# Editing a minibinder against a Vibrio aldo/keto reductase

The target was an aldo/keto reductase from Vibrio alginolyticus, possibly just one domain of it, and the binder was a 92-residue minibinder.

Target sequence: MKVCIIAVQYEYSLFRREAETDILPAVNQIGAALVCWSPLGAGFLTGQVKELDENDFRNNNPKMQGDNFTSNLARLEEIKSIAAEYDITPAQLALAWLVAQGDNIIPIPGSRKTSRIDENLGALNVTLSQETLVKLDEIAPIGAFKGATLV

Starting binder: GLIFIFTVDGRILRIRVRPPDPEDEEDRKELLSLIREVLEEFAEAKDDPDAQQKALQEAIRRFAEEAEKGTLDFRIESDDDADFLKRLLEAQ

In silico complex, binder last:
Amino acid sequence: MKVCIIAVQYEYSLFRREAETDILPAVNQIGAALVCWSPLGAGFLTGQVKELDENDFRNNNPKMQGDNFTSNLARLEEIKSIAAEYDITPAQLALAWLVAQGDNIIPIPGSRKTSRIDENLGALNVTLSQETLVKLDEIAPIGAFKGATLV
Amino acid sequence: GLIFIFTVDGRILRIRVRPPDPEDEEDRKELLSLIREVLEEFAEAKDDPDAQQKALQEAIRRFAEEAEKGTLDFRIESDDDADFLKRLLEAQ
């Protein structure tokens, strides 16, 4: 039988970069695609999650709980400042950042609303400078967002 | 969790592996190490169809061993029938 590994689907975003330690290098070696689920960090990187009510399912995400959430919001404000410099949304910046990580990186953002679909597609028209990519690495290095990683 | 996606004779096969336990750092490290080893075997076999088939069979064997120990859950998902999966698992 002719076997070819073509993709690995795994969590990857500015909010959760742990794939970079083991999964991404191996995927790159085999020439497969990395299909990124939760590319917007379960909505965190949209910048529209400021408080969670008691019953929100996102309260079970360690990165969105208590002091972790407050600390992670501070880093998000820096990311939002960069998005404003590009005249784009934080979601568009997060997706453009992912696409910039390699030709084989395929984010799969979900949306129920047509306006969010159009917003996410707009990220394809964004090219981030190398200076901006370095700045994002300084703001959000691997492990920067507090809380246990959910994979 | 994590999904490996293959073509096998032009058909899609998926292997779905459970996510690591978020409350157990050692479980996370062990699971990701296993996944890396599996992917590295495919990297080593890249240009050899027989080695690619053996890497897939070995990956499934390793996942089954860990599942018997209770340390892993995995599922093979294919559009094909049980005879296809049986041939895949038995080929040497």

The site combined a strand near the target's N-terminus (V3 to Y10), the loop before it (M1 and K2) and a helical stretch from E18 to I30. The binder's first strand paired with the target strand through backbone hydrogen bonds. Its first helix lay against the target's helical stretch, while its second and third helices reached the N-terminal end.

All structures and binding effects here were computed, not measured. Each round tested an edit on the baseline, meaning the best design up to that point.

## Round 1: F42→V

F42, in the binder's first helix, rested against target I5. With valine there, predicted affinity was far lower, and the baseline stayed.

V42 still reached target I5, and binder T7 added a hydrogen bond to the backbone of target C4. The smaller side chain probably left a gap where the ring had filled the space between the binder's helix and the paired strands.

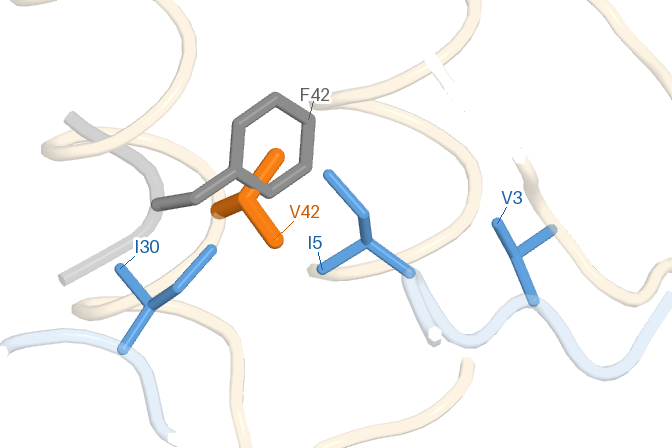
F42→V with target V3, I5 and I30; in the close-ups, the old side chain is gray, the new one orange and the target blue. In every panel, a dashed line is a polar contact in that particular model; the text counts only contacts that most of the models share.

## Round 2: I3→H

Binder I3, in the first strand, formed a backbone hydrogen bond with target Q9 and packed against that residue. Histidine left predicted affinity about the same and was not kept.

H3 made both contacts too. Backbone pairing does not call for a particular side chain, which may explain why a more polar one was tolerated.

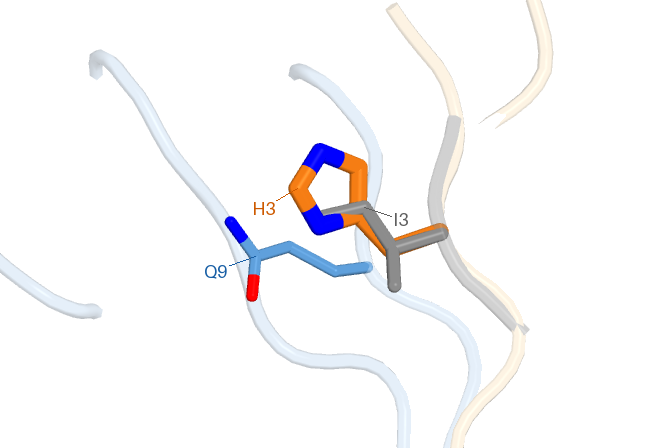
I3→H beside target Q9.

## Round 3: Q52→E

From the binder's second helix, Q52 leaned on target V3. The glutamate variant came out behind in the prediction and was dropped.

E52 kept that contact and formed a salt bridge with target K2, while binder K46 met target I30. These gains do not explain the result, though a charge beside a hydrophobic residue can cost as much as a salt bridge returns, or more.

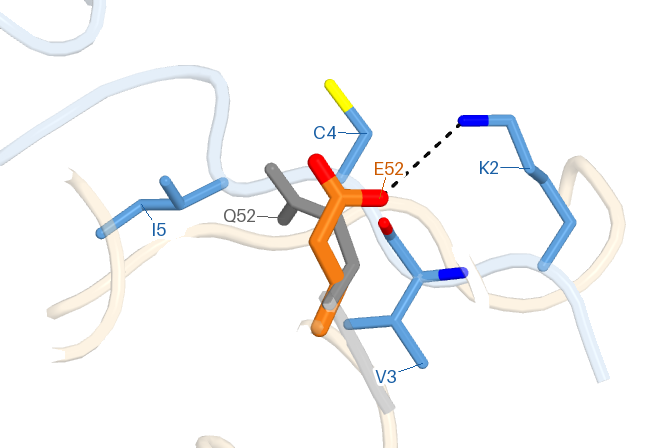
Q52→E with target K2, V3, C4 and I5.

## Round 4: R36→D

R36, in the binder's first helix, packed on target D22, formed a salt bridge with it and hydrogen-bonded to its backbone. Reversing the charge had a roughly neutral predicted effect, so arginine remained.

D36 only grazed target D22 and A26. The lost interactions were apparently worth little, as is common for ion pairs that compete with water.

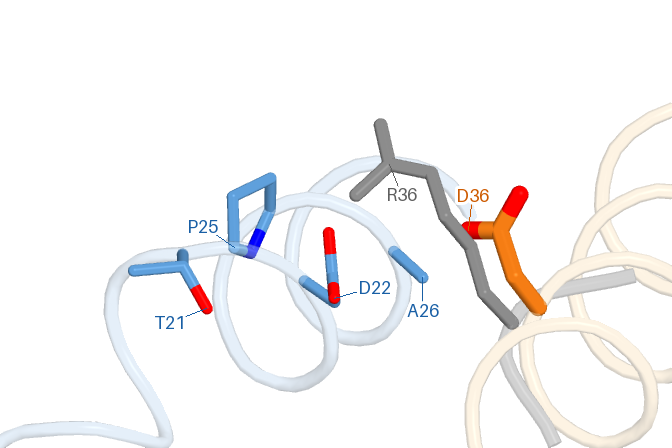
R36→D with target T21, D22, P25 and A26.

## Round 5: F6→Y

The ring of binder F6, in the first strand, lay against target C4 and I5. Tyrosine came out about level in the prediction and was not carried forward.

Y6 held on to target I5 but not C4. Binder R28 picked up target T149, L150 and V151, while binder L32 lost target I23. There seemed to be room for the hydroxyl, but no reward for it.

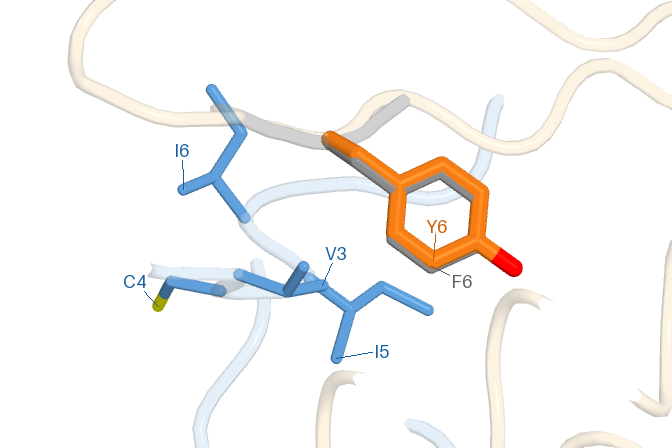
F6→Y with target V3, C4, I5 and I6.

## Round 6: F4→Y

Binder F4, on the same strand, only brushed target I5, A7 and V8. Tyrosine made a much poorer predicted binder and was discarded.

The complex could not be modelled with confidence, so there were no reliable new contacts to inspect. One possibility is that F4 points into a tight hydrophobic space, where a hydroxyl would disturb the strand that pairs with the target.

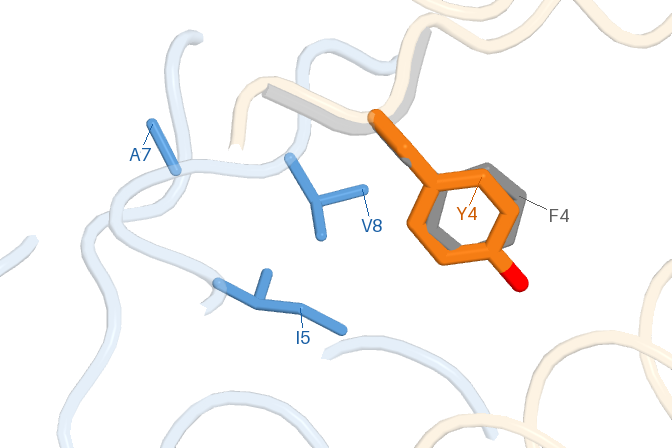
F4→Y with target I5, A7 and V8.

## Round 7: I3→E

Binder I3 still had its backbone hydrogen bond and packing contact with target Q9. Glutamate was predicted to improve binding, and this design became the baseline.

E3 kept the hydrogen bond but gave up the packing, and binder F84, in the third helix, now touched target M1. Since histidine had also been tolerated, position 3 probably faces solvent and needs no hydrophobic side chain. Why glutamate did better is unclear, as it made no salt bridge with the target.

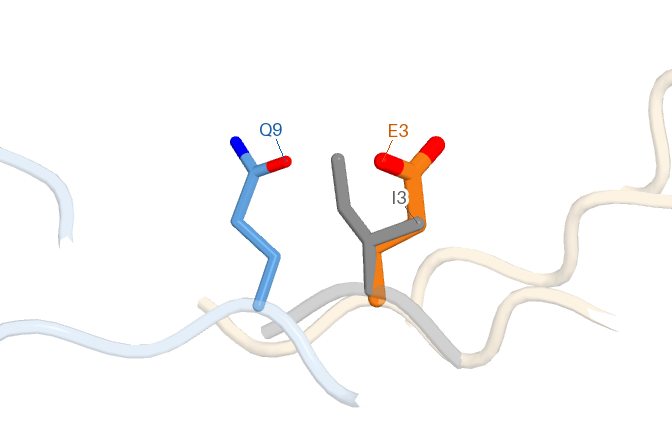
I3→E beside target Q9.

## Round 8: Q52→E

On the baseline carrying E3, binder Q52 again packed against target V3. The predicted effect of glutamate was negative, and glutamine stayed.

E52 touched target V3 with no salt bridge this time, and binder F6 lost target C4. As in round 3, a charge next to this hydrophobic residue seemed to bring no net benefit.

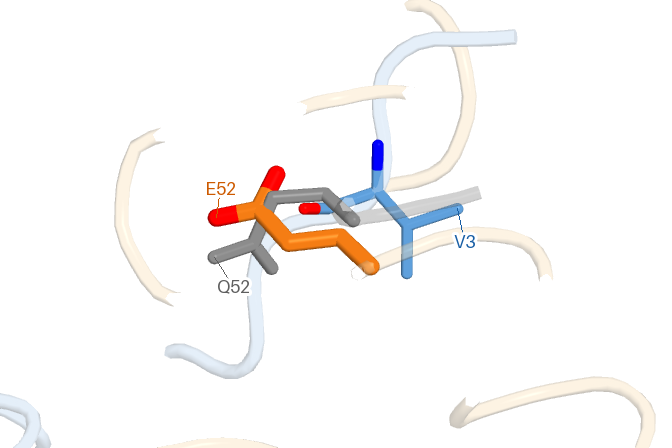
Q52→E beside target V3.

## Round 9: D9→S

D9, in the loop after the binder's first strand, packed on target M1 and hydrogen-bonded to the backbone of target K2. Predicted affinity was lower with serine, so the baseline held.

S9 preserved the hydrogen bonds, but both it and binder F84 lost target M1, while binder L32 gained target E18. Looser packing around the methionine is a plausible cause. Aspartate's charge may also suit the target's positive N-terminal end.

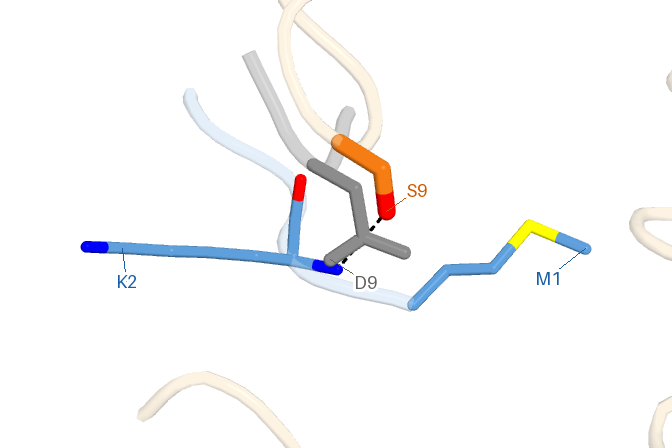
D9→S with target M1 and K2.

## Round 10: V8→L

Binder V8, late in the first strand, sat against target M1 and V3. Leucine was predicted to impair binding severely and was set aside.

L8 touched the same residues, but binder Q53 lost its hydrogen bond to the backbone of target M1. New contacts from binder T7 to target C4 and binder A43 to target I30 did not compensate. Leucine is larger than valine and less inclined to form strands, so it may have crowded a snug corner.

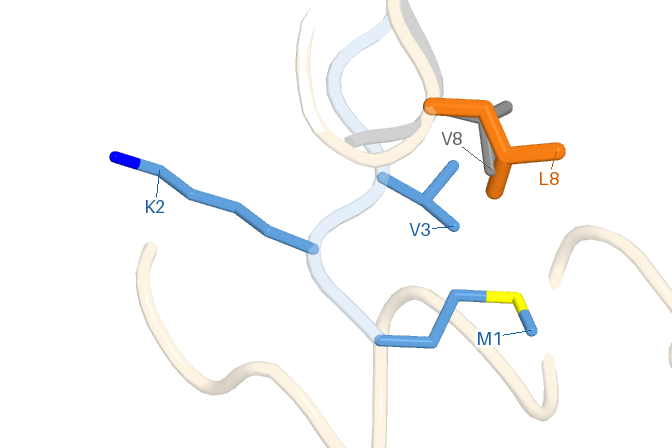
V8→L with target M1, K2 and V3.

## Round 11: L56→A

L56, in the binder's second helix, also packed against target V3. Alanine fell far behind in the prediction, and leucine was retained.

A56 still touched target V3, but the interface shifted. Binder Q52 lost target V3 and binder L32 lost target Y10, while binder G1, A43 and Q53 gained contacts with target W37, Q29 and K2, respectively. As at position 42, the likely problem was a hollow left in the hydrophobic packing.

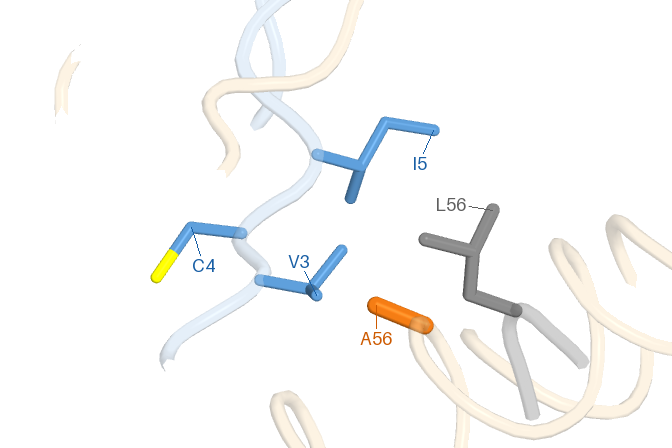
L56→A with target V3, C4 and I5.

## Round 12: R28→K

R28, in the binder's first helix, sat close to target R16, a like charge. Predicted affinity hardly moved with lysine, and the edit was not adopted.

K28 instead hydrogen-bonded to the backbone of target T149 and packed on target V151. Both residues are long, flexible and positive, which may make them interchangeable here even with different partners.

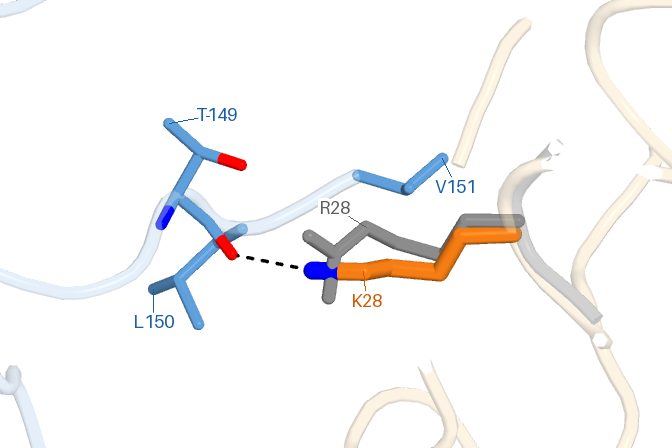
R28→K with target T149, L150 and V151.

## Round 13: I35→A

Binder I35, also in the first helix, was only lightly in contact with target I23 in this baseline. Alanine gave a better predicted binder, and the new baseline carried both E3 and A35.

A35 barely reached target I23 either, and the gains appeared around it. Binder R28 formed a salt bridge with target E18, binder L32 packed on the same glutamate, and binder L39 met target V8. Removing bulk may have let the helix settle more comfortably against the target.

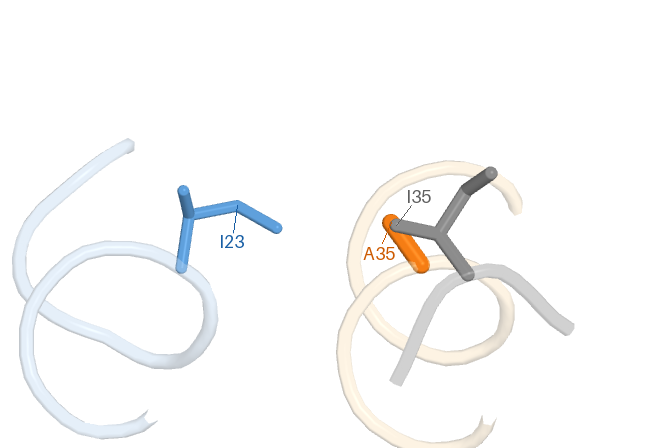
I35→A beside target I23.

## Round 14: T7→N

Binder T7 paired its backbone with target C4 and packed against target I6. Asparagine made no clear difference to predicted binding, so threonine stayed.

N7 kept the pairing and lost the packing. Binder F4, L39 and F42 gained target V8, I5 and V3, respectively, while binder F6 lost target C4 and binder Q53 lost its hydrogen bond to target M1. The backbone bond seemed to matter more here than the side chain.

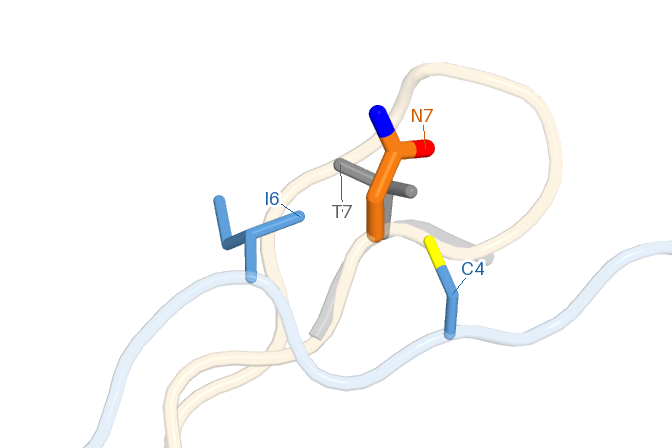
T7→N with target C4 and I6.

## Round 15: L32→I

L32, in the binder's first helix, nestled among target Y10, E18, D22 and I23. Its isomer was about as good a predicted binder and did not replace it.

I32 kept only target Y10 and D22. The salt bridges from binder R28 and R36 disappeared, although R36 hydrogen-bonded to the backbone of target D22 and binder L39 reached target I23. This part of the interface appeared able to trade contacts at little cost.

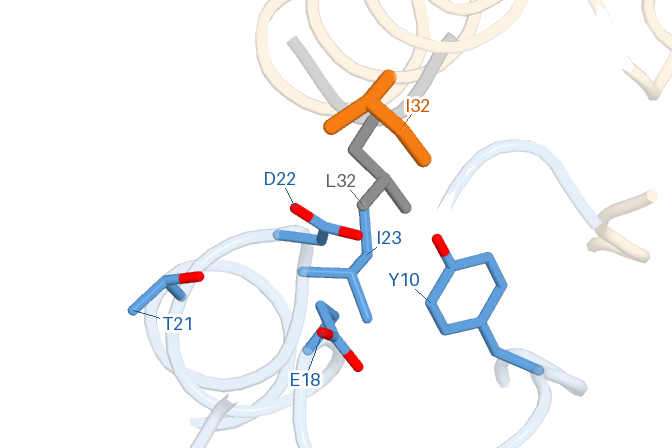
L32→I with target Y10, E18, T21, D22 and I23.

## Round 16: E40→L

E40, further along that binder helix, had no consistent contact with the target. The predicted effect of leucine was essentially neutral, leaving the baseline unchanged.

L40 skimmed target A26 and Q29, and binder R36 lost its salt bridge with target D22. The leucine probably buried too little surface to help.

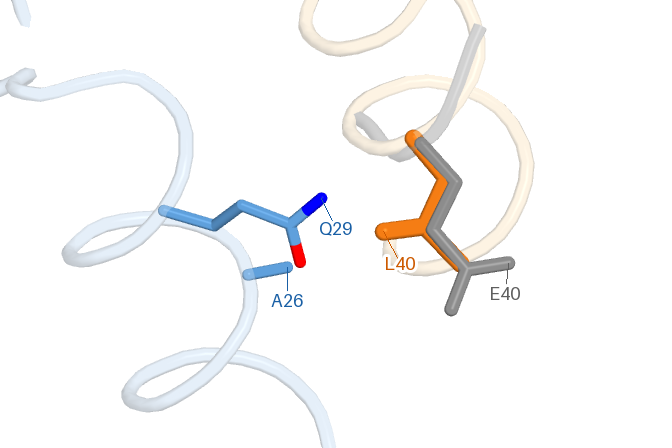
E40→L with target A26 and Q29.

## Round 17: R28→M

Binder R28 now packed against target R16, despite their like charges, and formed a salt bridge with target E18. Methionine lowered predicted affinity and was not kept.

M28 packed on target Y10 instead, and binder L32 lost target E18. Alongside the lysine result, this suggests that a positive, hydrogen-bonding side chain suits the position. The salt bridge alone is an unlikely explanation, since round 15 lost it without a clear penalty.

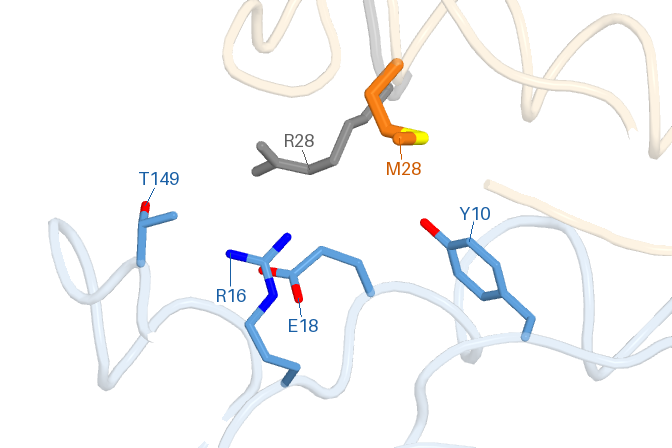
R28→M with target Y10, R16, E18 and T149.

## Round 18: Q52→E

With E3 and A35 in place, binder Q52 still rested on target V3. Glutamate came out roughly even in the prediction, and the baseline stood.

E52 kept the packing, formed a salt bridge with target K2 and hydrogen-bonded to the backbone of target V3. Binder F6 traded target C4 for V3, and binder L39 and F42 gained target I5 and V3, respectively. The extra contacts may only have offset the cost of the charge, which never helped on any baseline.

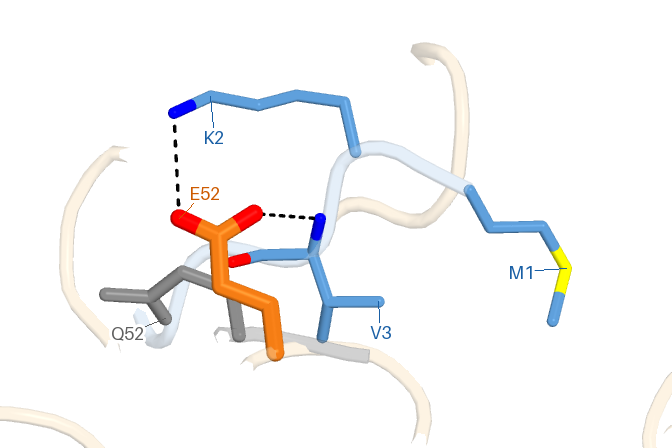
Q52→E with target M1, K2 and V3.

## The final design

The best design was the one from round 13, carrying I3→E + I35→A. It was a far better predicted binder than the start, and its interface was modelled with confidence.

Final binder: GLEFIFTVDGRILRIRVRPPDPEDEEDRKELLSLAREVLEEFAEAKDDPDAQQKALQEAIRRFAEEAEKGTLDFRIESDDDADFLKRLLEAQ

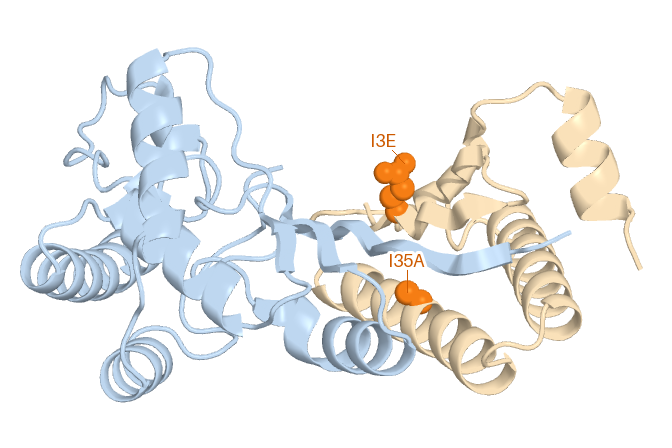
The final complex, with the target in pale blue, the binder in pale orange and the side chains that differ from the start as orange spheres.

## What this target wants

The predictions favored a binder strand whose backbone paired with target K2, C4, I6, A7 and Q9 through binder positions 9, 7, 5 and 3. Well-fitted hydrophobic side chains backed that pairing: valine at binder 8 against target M1 and V3, phenylalanine at 42 against target I5, and leucine at 56 against target V3. Shrinking 42 or 56, enlarging 8 or adding a hydroxyl to binder F4 carried the largest predicted penalties.

Elsewhere on the binder, the predictions favored glutamate at 3, aspartate at 9, a small residue at 35 and a positive one at 28. Positions 6, 7, 32, 36 and 40 tolerated the substitutions tried. The edits to avoid also included serine at 9, methionine at 28 and glutamate at 52, where even a salt bridge to target K2 brought no predicted gain.